The target was a peptidyl-tRNA hydrolase of the AcVLRF1 family. Its site combined a largely nonpolar helical surface, edged by an arginine and an aspartate, with strands and proline-containing loops that offered exposed backbone.

Target sequence: MTTGSSEPSPSLESGGSSGSSGSAGSSGSAGGVAKAVHIPPERLARWLDNFATRHGETTYDAQPAVVTVHAADGAIARIDVPFGPLEDLSREGLIAHVLTDRRLGILLVRRGGYGAGVFHGLKLIDSKVGSRHVQGKTKAGGWSQQRFARRREGQARVAFEAAAEAAVRILLPHARQLDALICGGDRTAVDGVLLDPRLKAFPPLVQGPFLAVPDPRQKVLEQAGLEARALRIDLTEPS

Starting nanobody (VHH) sequence: QVQLVESGGGLVQPGRSLRLSCAASGYIFSINYMAWYRQAPGKQRELVASIRSDGSTIYADSVKGRFTISRDNGKNTVYLQMNSLKPEDTAVYYCNVGYNYYWGQGTQVTVSS

Computed backbone of the complex, before any changes:
């Protein structure tokens, strides 16, 4: 399902990854069943060949932000161009574009932890992950709840500062070479970190999708590097 | 929390115009990419137009010459001027900023007599 918080579409898409608010679905009444798939860039050429084998001869409408593939049986594959715009508006141009080794920054921030990483293609160049403790509720009454709320707010600020310091240490040395910054976790937390003046070089590099991740640990950060390179393809099967 | 708020949708007759706007509900960092998408009943979401901070634009073929995207970088606001509206423009229109970083909730545009 698409959308930013469920399946990358806010209202109607199907599929497996989370997206923004709204629902996604398929409709059998017009244009067949829509779904989204995510594939690694290295599989795109074969995926397109298999699509043509399954659905018949294909034609390409390549635009800078989206490439649409129309098959003879009426199936449609719509491919969001990552790291756009696409300059060579063709099948071959799209394949070369997504296979380009890029240097990507990754910033993951949640209330329970943070991670920053730099990837060149599939290679992790540098990273840092960290966590924080969030105190649970006390048994005390209203006065204790007010002190507890202030303590939890202070712990959230400490976590954002730690995440910002990790981003400064890990991302800033690469700022001139980064092609993009891909973010995930809690949107408010990430946005707050990116307002840090030491990180002013990074907002212009930010691109989606915003990754849905659990509390960042090293394996979560490594998986995010793979997800950042994946292509989203929206499929409409023939009716 | 920051949310994108679309406005300016509604019901209009064919040939009329609407102007959509999309603004963040609070302060956020500078955004390079801003776009409008739309989704008609039973169809996949499609790009309508996009604009970058340097002013470069992309339009879907179905709207070229009729729609104009623009932005106010100081306000992180993106607009879509929709002229000569047709029934096939009926859809929910969504704001997209940061190249899929944020999506708005959508605003309905209905073109009907």
């Amino acid at each position: 399902m698409t959308t930013g918080s469920s399946e990358p579409s806010p209202s109607l898409e199907s599929g497996g990854s989370s997206g923004s608010s709204g629902s996604a679905g398929s409709s059998g009444s017009a244009g067949g069943v829509a779904k989204a798939v995510h594939i690694p860039p290295e599989r795109l050429a074969r995926w397109l060949d298999n699509f043509a084998t399954r659905h018949g001869e294909t034609t390409y409408d390549a635009q800078p932000a989206v490439v649409t593939v129309h098959a003879a049986d009426g199936a449609i594959a719509r491919i969001d161009v990552p790291f756009g715009p696409l300059e060579d508006l063709s099948r071959e141009g799209l394949i070369a574009h997504v296979l380009t080794d890029r240097r990507l920054g990754i910033l993951l921030v949640r209330r329970g932890g943070y991670g920053a990483g730099v990837f060149h293609g599939l290679k992790l160049i540098d990273s840092k992950v960290g966590s924080r403790h969030v105190q649970g509720k006390t048994k005390a009454g209203g006065w204790s709840q007010q002190r507890f709320a202030r303590r939890r707010e202070g712990q959230a600020r400490v976590a954002f500062e730690a995440a910002a310091e990790a981003a400064v240490r890990i991302l800033l040395p690469h700022a001139r070479q980064l092609d993009a910054l891909i973010c995930g976790g809690d949107r408010t937390a990430v946005d707050g970190v990116l307002l840090d003046p030491r990180l002013k070089a990074f907002p212009p590099l930010v691109q989606g999708p915003f990754l849905a991740v659990p509390d960042p640990r090293q394996k979560v950060l490594e998986q995010a590097g793979l997800e950042a390179r994946a292509l989203r393809i929206d499929l409409t099967e023939p009716s | 929390q920051v949310q994108l708020v679309e406005s300016g949708g509604g019901l209009v007759q064919p040939g009329r115009s609407l102007r959509l706007s999309c603004a963040a509900s609070g302060y956020i960092f500078s955004i390079n990419y801003m776009a409008w998408y739309r989704q008609a009943p039973g169809k996949q979401r499609e790009l309508v137009a996009s604009i970058r901070s340097d002013g470069s634009t992309i339009y879907a073929d179905s709207v070229k010459g009729r729609f104009t995207i623009s932005r106010d970088n100081g306000k992180n606001t993106v607009y879509l001027q929709m002229n000569s509206l047709k029934p096939e423009d009926t859809a929910v229109y969504y704001c997209n900023v940061g190249y899929n970083y944020y999506w708005g909730q959508g605003t309905q545009v209905t073109v009907s007599s």

All structures were predicted, and every binding outcome was computed from their interfaces rather than measured. Numbering is sequential along each chain and follows no antibody scheme.

In the starting model, binder Gly98 and Tyr99 in CDR3 made backbone hydrogen bonds with target Gly208. Binder Tyr101 lay against target Cys183, Val206 and Phe210, and binder Tyr102 against target Arg187 and Asp191. From CDR1, Phe29 reached target Asp191, Leu194, Pro203 and Val206.

Round 1 tried Arg52→Gly in CDR2, which ranked far worse than the starting design. The arginine had hydrogen-bonded to the backbone of target Gly84, and the variant could not be placed reliably. Losing that bond or loosening the loop may have been responsible. The start remained the incumbent.

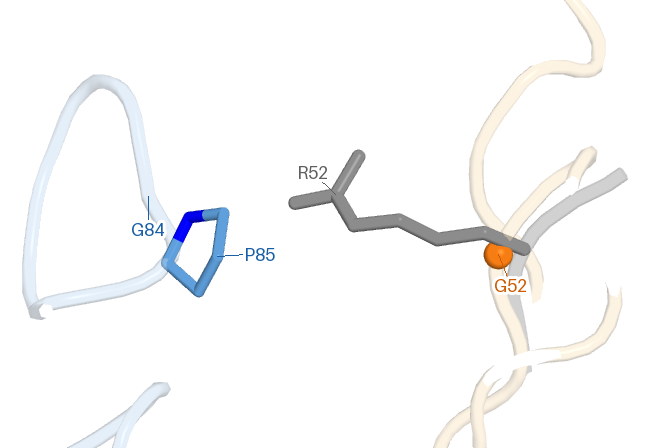
Arg52→Gly is laid onto the earlier pose near target Gly84 and Pro85, with the old side chain gray, the new residue orange and target residues blue. Throughout, dashed lines are the polar contacts of just the one model drawn; some don't hold up in repeat predictions, and the text doesn't count them.

Round 2 combined Ser30→Leu and Met34→Thr in CDR1, and the modelled interface improved. Ser30 had only grazed target Pro203 and Pro204, whereas leucine settled against Pro203; position 34 had no steady contact before or after. The pose shifted: binder Phe29 left target Asp191, Leu194 and Pro203, while binder Val2 and Tyr27 met Asp191, the tyrosine with a hydrogen bond. Leucine plausibly suited the nonpolar proline ring, but neither replacement was tested alone. Both were carried forward.

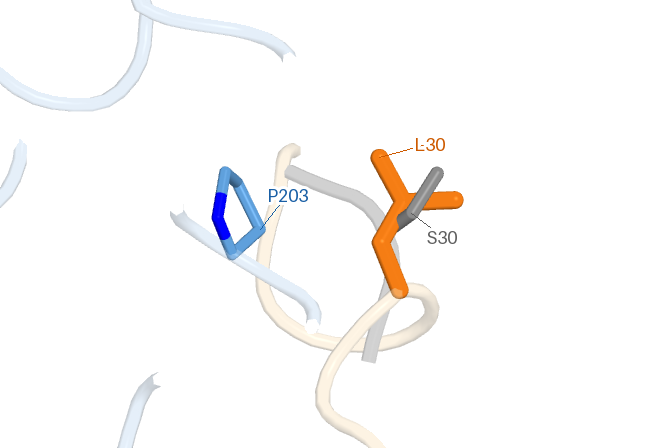
Ser30→Leu is shown beside target Pro203.

In round 3, Tyr27→Ala brought a large predicted loss. The tyrosine had hydrogen-bonded to target Asp191 and spread across Leu194, Leu195 and Pro203. A methyl group could supply neither the bond nor that coverage, which probably explained why no dependable binding mode emerged.

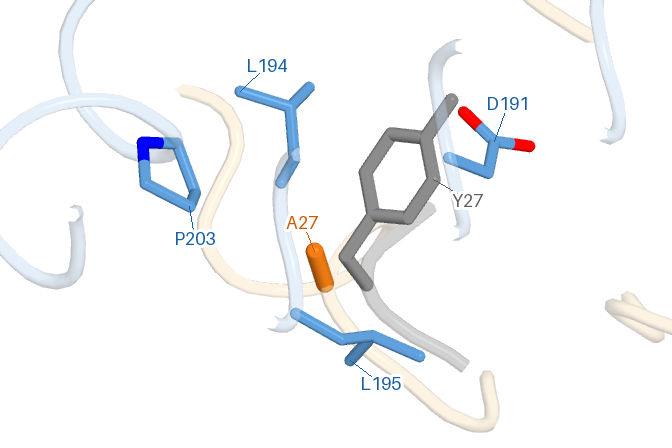
Tyr27→Ala is shown with target Asp191, Leu194, Leu195 and Pro203.

With Gly26→Ala in round 4, predicted binding was sharply reduced. Glycine had brushed target Leu195, while alanine held no steady contact. The pose moved, taking binder Val2 off target Asp191 and bringing binder Gln44 against target Ile76. Glycine may have allowed a backbone shape that CDR1 needed.

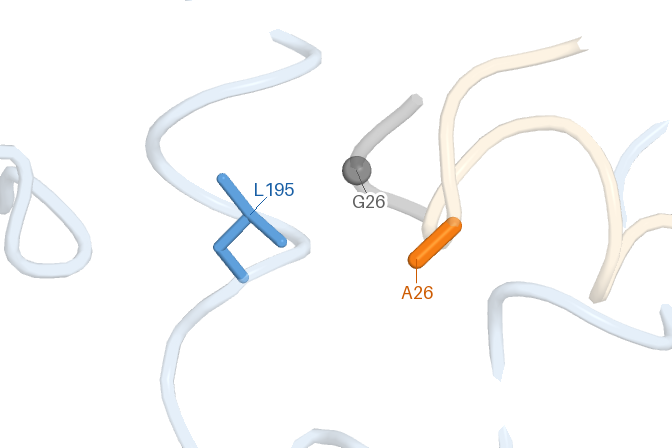
Gly26→Ala is shown near target Leu195.

Round 5 paired Tyr27→Asp with Tyr102→Glu and was predicted to bind far worse. Tyr27 had covered the patch around target Asp191, Tyr102 had rested on target Arg187, and the variant had no trustworthy placement. Lost aromatic surface and repulsion from Asp191 were both plausible causes, though this round could not separate the replacements.

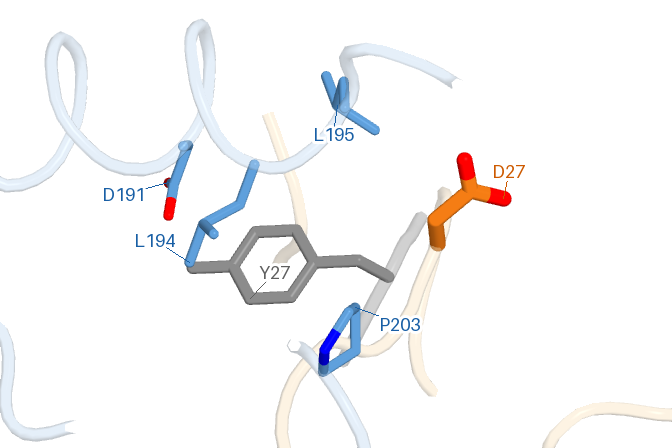
Tyr27→Asp is laid onto the earlier pose beside target Asp191, Leu194, Leu195 and Pro203.

Round 6 introduced Arg52→Asn and Tyr101→His, and the modelled interface deteriorated severely, leaving the pose uncertain. In the incumbent, Arg52 only skimmed target Gly84, whereas Tyr101 contacted target Cys183, Val206, Gln207, Gly208 and Phe210 and bonded through its backbone to Arg187. A smaller, more polar ring may have filled that surface poorly, but the change at position 52 could also have contributed.

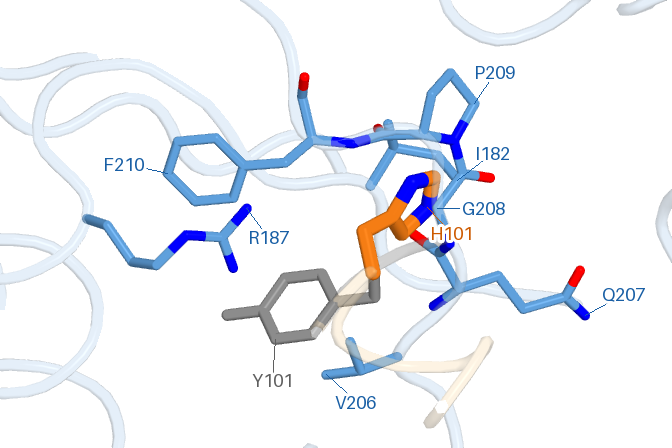
Tyr101→His is laid onto the earlier pose among target residues including Arg187, Val206, Gly208 and Phe210.

Round 7 made the replacement Asp54→Ser in CDR2, for a predicted gain. Neither residue touched the target steadily, so the effect appeared to be indirect. In the shifted pose, binder Tyr33 and Ile58 closed onto target Pro85, and binder Gln44 lay against target Arg78. The contacts did not reveal why serine produced this shift. Ser54 joined Leu30 and Thr34 in the incumbent.

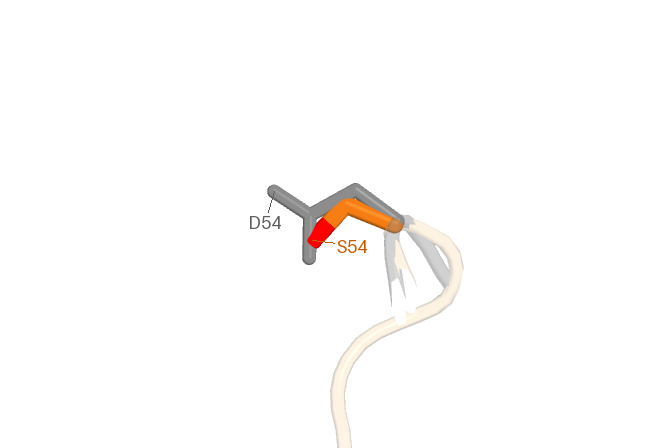
Asp54→Ser is shown with the old binder laid onto the new pose and no target residue near enough to draw.

Leu30→Trp, in round 8, left predicted binding essentially unchanged. Leucine's packing against target Pro203 gave way to glancing contact with Pro203 and Pro204, so the larger ring apparently found nothing more to hold. Leu30 was retained.

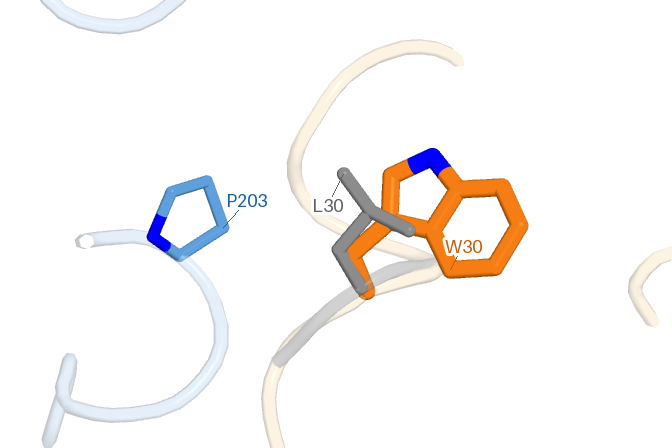
Leu30→Trp is shown beside target Pro203.

Round 9 tested Tyr27→Ile together with Asn100→Trp and ranked far worse. Isoleucine kept target Leu194 and Leu195 but lost Pro203 and the hydrogen bond to Asp191. Position 100 exchanged light contact with target Gly208, Pro209 and Phe210 for packing against Asp80. As the pose shifted, binder Ile58 gained target Pro64, but binder Asn32, Tyr33 and Tyr99 lost target Pro204, Pro85 and Phe83, respectively. Either replacement could have driven the loss.

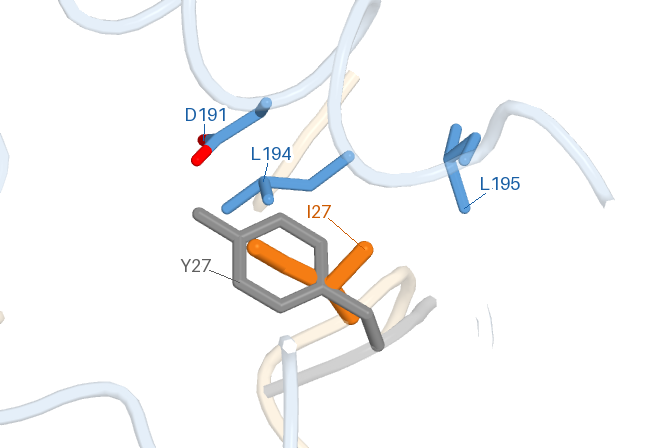
Tyr27→Ile is shown near target Asp191, Leu194 and Leu195, with the old binder laid onto the new pose.

Round 10 applied Tyr102→Glu alone, and predicted binding was greatly reduced. The tyrosine had lain against target Arg187, and no reliable complex was modelled with glutamate. Although an acid might pair with arginine, this position seemed to need the ring's flat surface, and nearby target Asp191 may have repelled the charge. This replacement might therefore have sufficed for the loss in round 5.

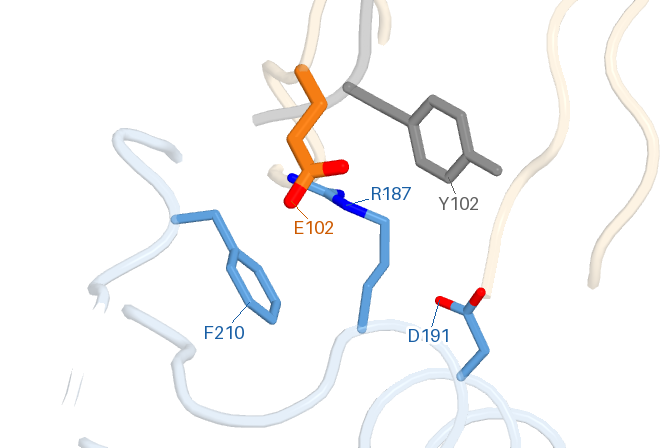
Tyr102→Glu is laid onto the earlier pose near target Arg187, Asp191 and Phe210.

In round 11, Leu30→Met ranked about level with the incumbent. Methionine made only light contact with target Lys200, Pro203 and Pro204, in place of leucine's closer fit against Pro203. The position seemed fairly tolerant, and leucine stayed.

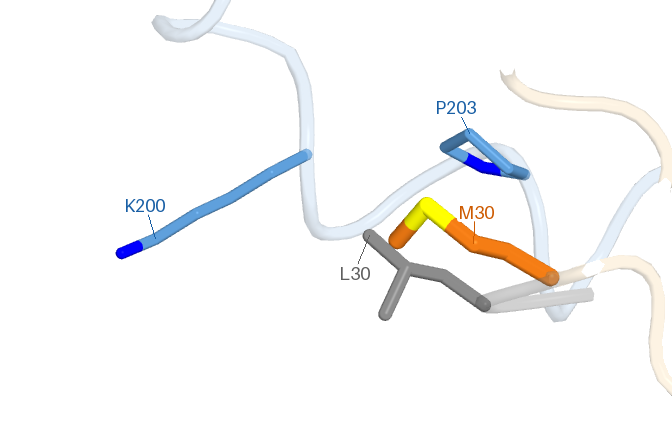
Leu30→Met is shown with target Lys200 and Pro203.

Tyr27→Pro followed in round 12 and was predicted to bind much worse. Of the tyrosine's partners, only target Leu195 remained, and binder Leu30 also came away from target Pro203. Proline lacked the reach and hydroxyl to engage target Asp191, and its constrained backbone may have distorted CDR1.

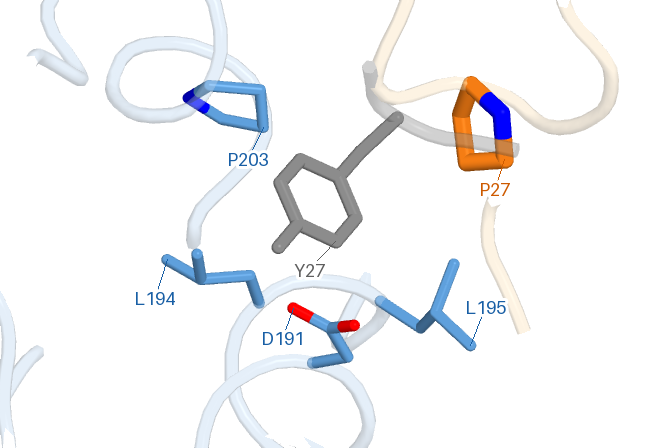
Tyr27→Pro is shown with target Asp191, Leu194, Leu195 and Pro203.

Round 13 combined Tyr27→His with Leu30→Pro, and the modelled interface deteriorated. Histidine retained only target Leu195, while proline gave up target Pro203 and just reached Pro204. The altered pose let binder Arg52 bond to the backbone of target Gly84, but separated binder Val2 from target Asp191 and binder Ile31 from target Val206. Histidine did not reproduce tyrosine's contacts, although its share of the loss was unresolved.

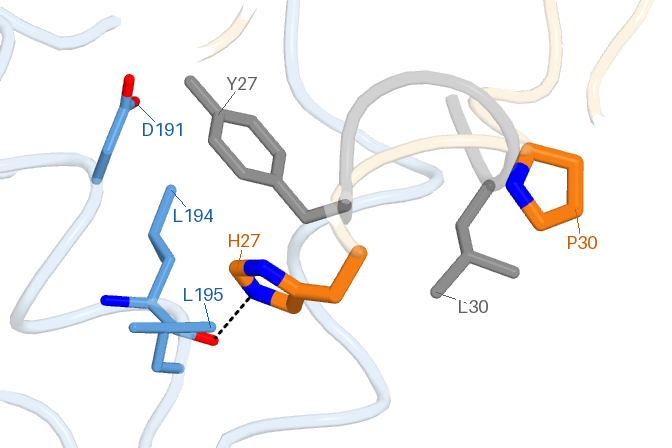
Tyr27→His and Leu30→Pro are shown with target Asp191, Leu194 and Leu195, the old binder laid onto the new pose.

Round 14, Gly26→Leu, gave a predicted loss. The faint contact with target Leu195 disappeared, and leucine found no steady partner. Since the smaller alanine had fared worse, glycine's backbone freedom was a likelier explanation than bulk alone.

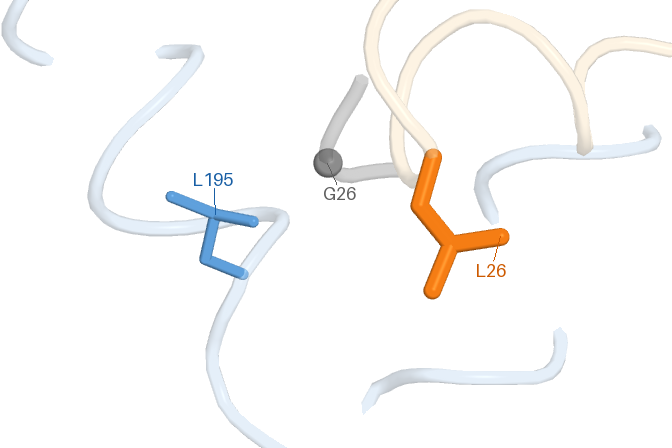
Gly26→Leu is shown near target Leu195.

In round 15, Leu30→Phe with Tyr99→Arg ranked worse. Phenylalanine only grazed target Pro203 and Pro204. Arginine preserved the hydrogen bonds to the backbone of target Val81 and Gly208 but lost tyrosine's packing along Val81, Pro82, Phe83 and Gly84. With the pose shifted, binder Tyr33 left target Pro85, while binder Arg52 bonded to target Gly84 and binder Ile58 met target Pro64. The missing ring was a plausible cause, though it was not isolated.

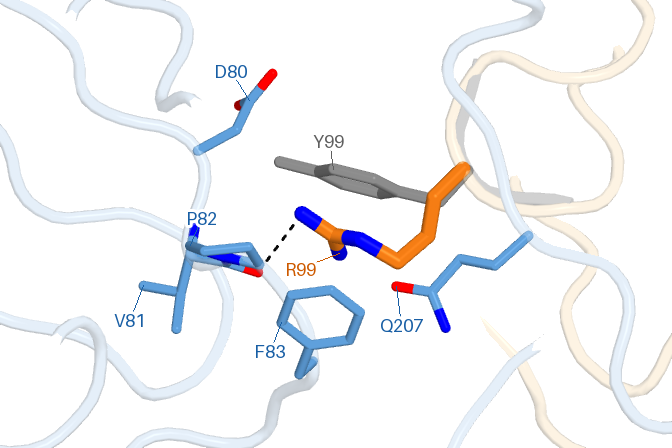
Tyr99→Arg is shown near target Asp80, Val81, Pro82, Phe83 and Gln207, with the old binder laid onto the new pose.

The best design was the incumbent from round 7, carrying Ser30→Leu, Met34→Thr and Asp54→Ser. It ranked far better than the start, and its interface was predicted with confidence.

Final sequence: QVQLVESGGGLVQPGRSLRLSCAASGYIFLINYTAWYRQAPGKQRELVASIRSSGSTIYADSVKGRFTISRDNGKNTVYLQMNSLKPEDTAVYYCNVGYNYYWGQGTQVTVSS

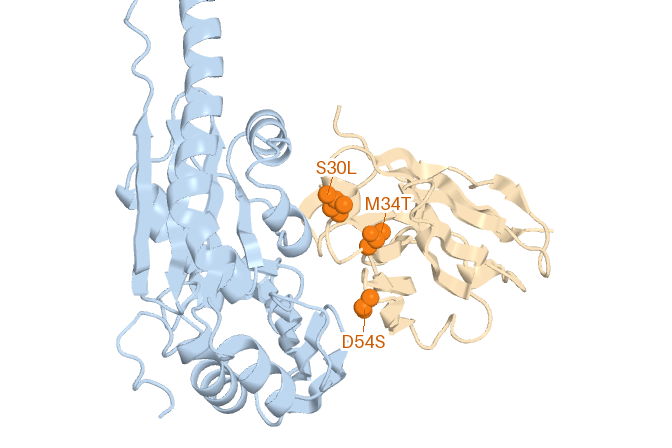
The whole final complex is shown with the target pale blue, the binder pale orange and the side chains that differ from the start as orange spheres.

Against this target, the predictions favored an interface carried by binder tyrosines. Tyr27 combined a hydrogen bond to target Asp191 with nonpolar contact across Leu194, Leu195 and Pro203, and every variant lacking it ranked worse. In CDR3, backbone pairing with target Gly208 was accompanied by Tyr99 along target Val81 to Gly84, Tyr101 against target Cys183, Val206 and Phe210, and Tyr102 on target Arg187. The evidence for Tyr99 and Tyr101 came from contacts and paired replacements only.

Around those anchors, the models preferred glycine at binder position 26, serine over aspartate at 54, and Leu30 with Thr34, although tryptophan or methionine at 30 did about as well. They disfavored replacing Arg52 with glycine, exchanging the interface tyrosines for smaller or charged residues, and placing acidic side chains near target Asp191.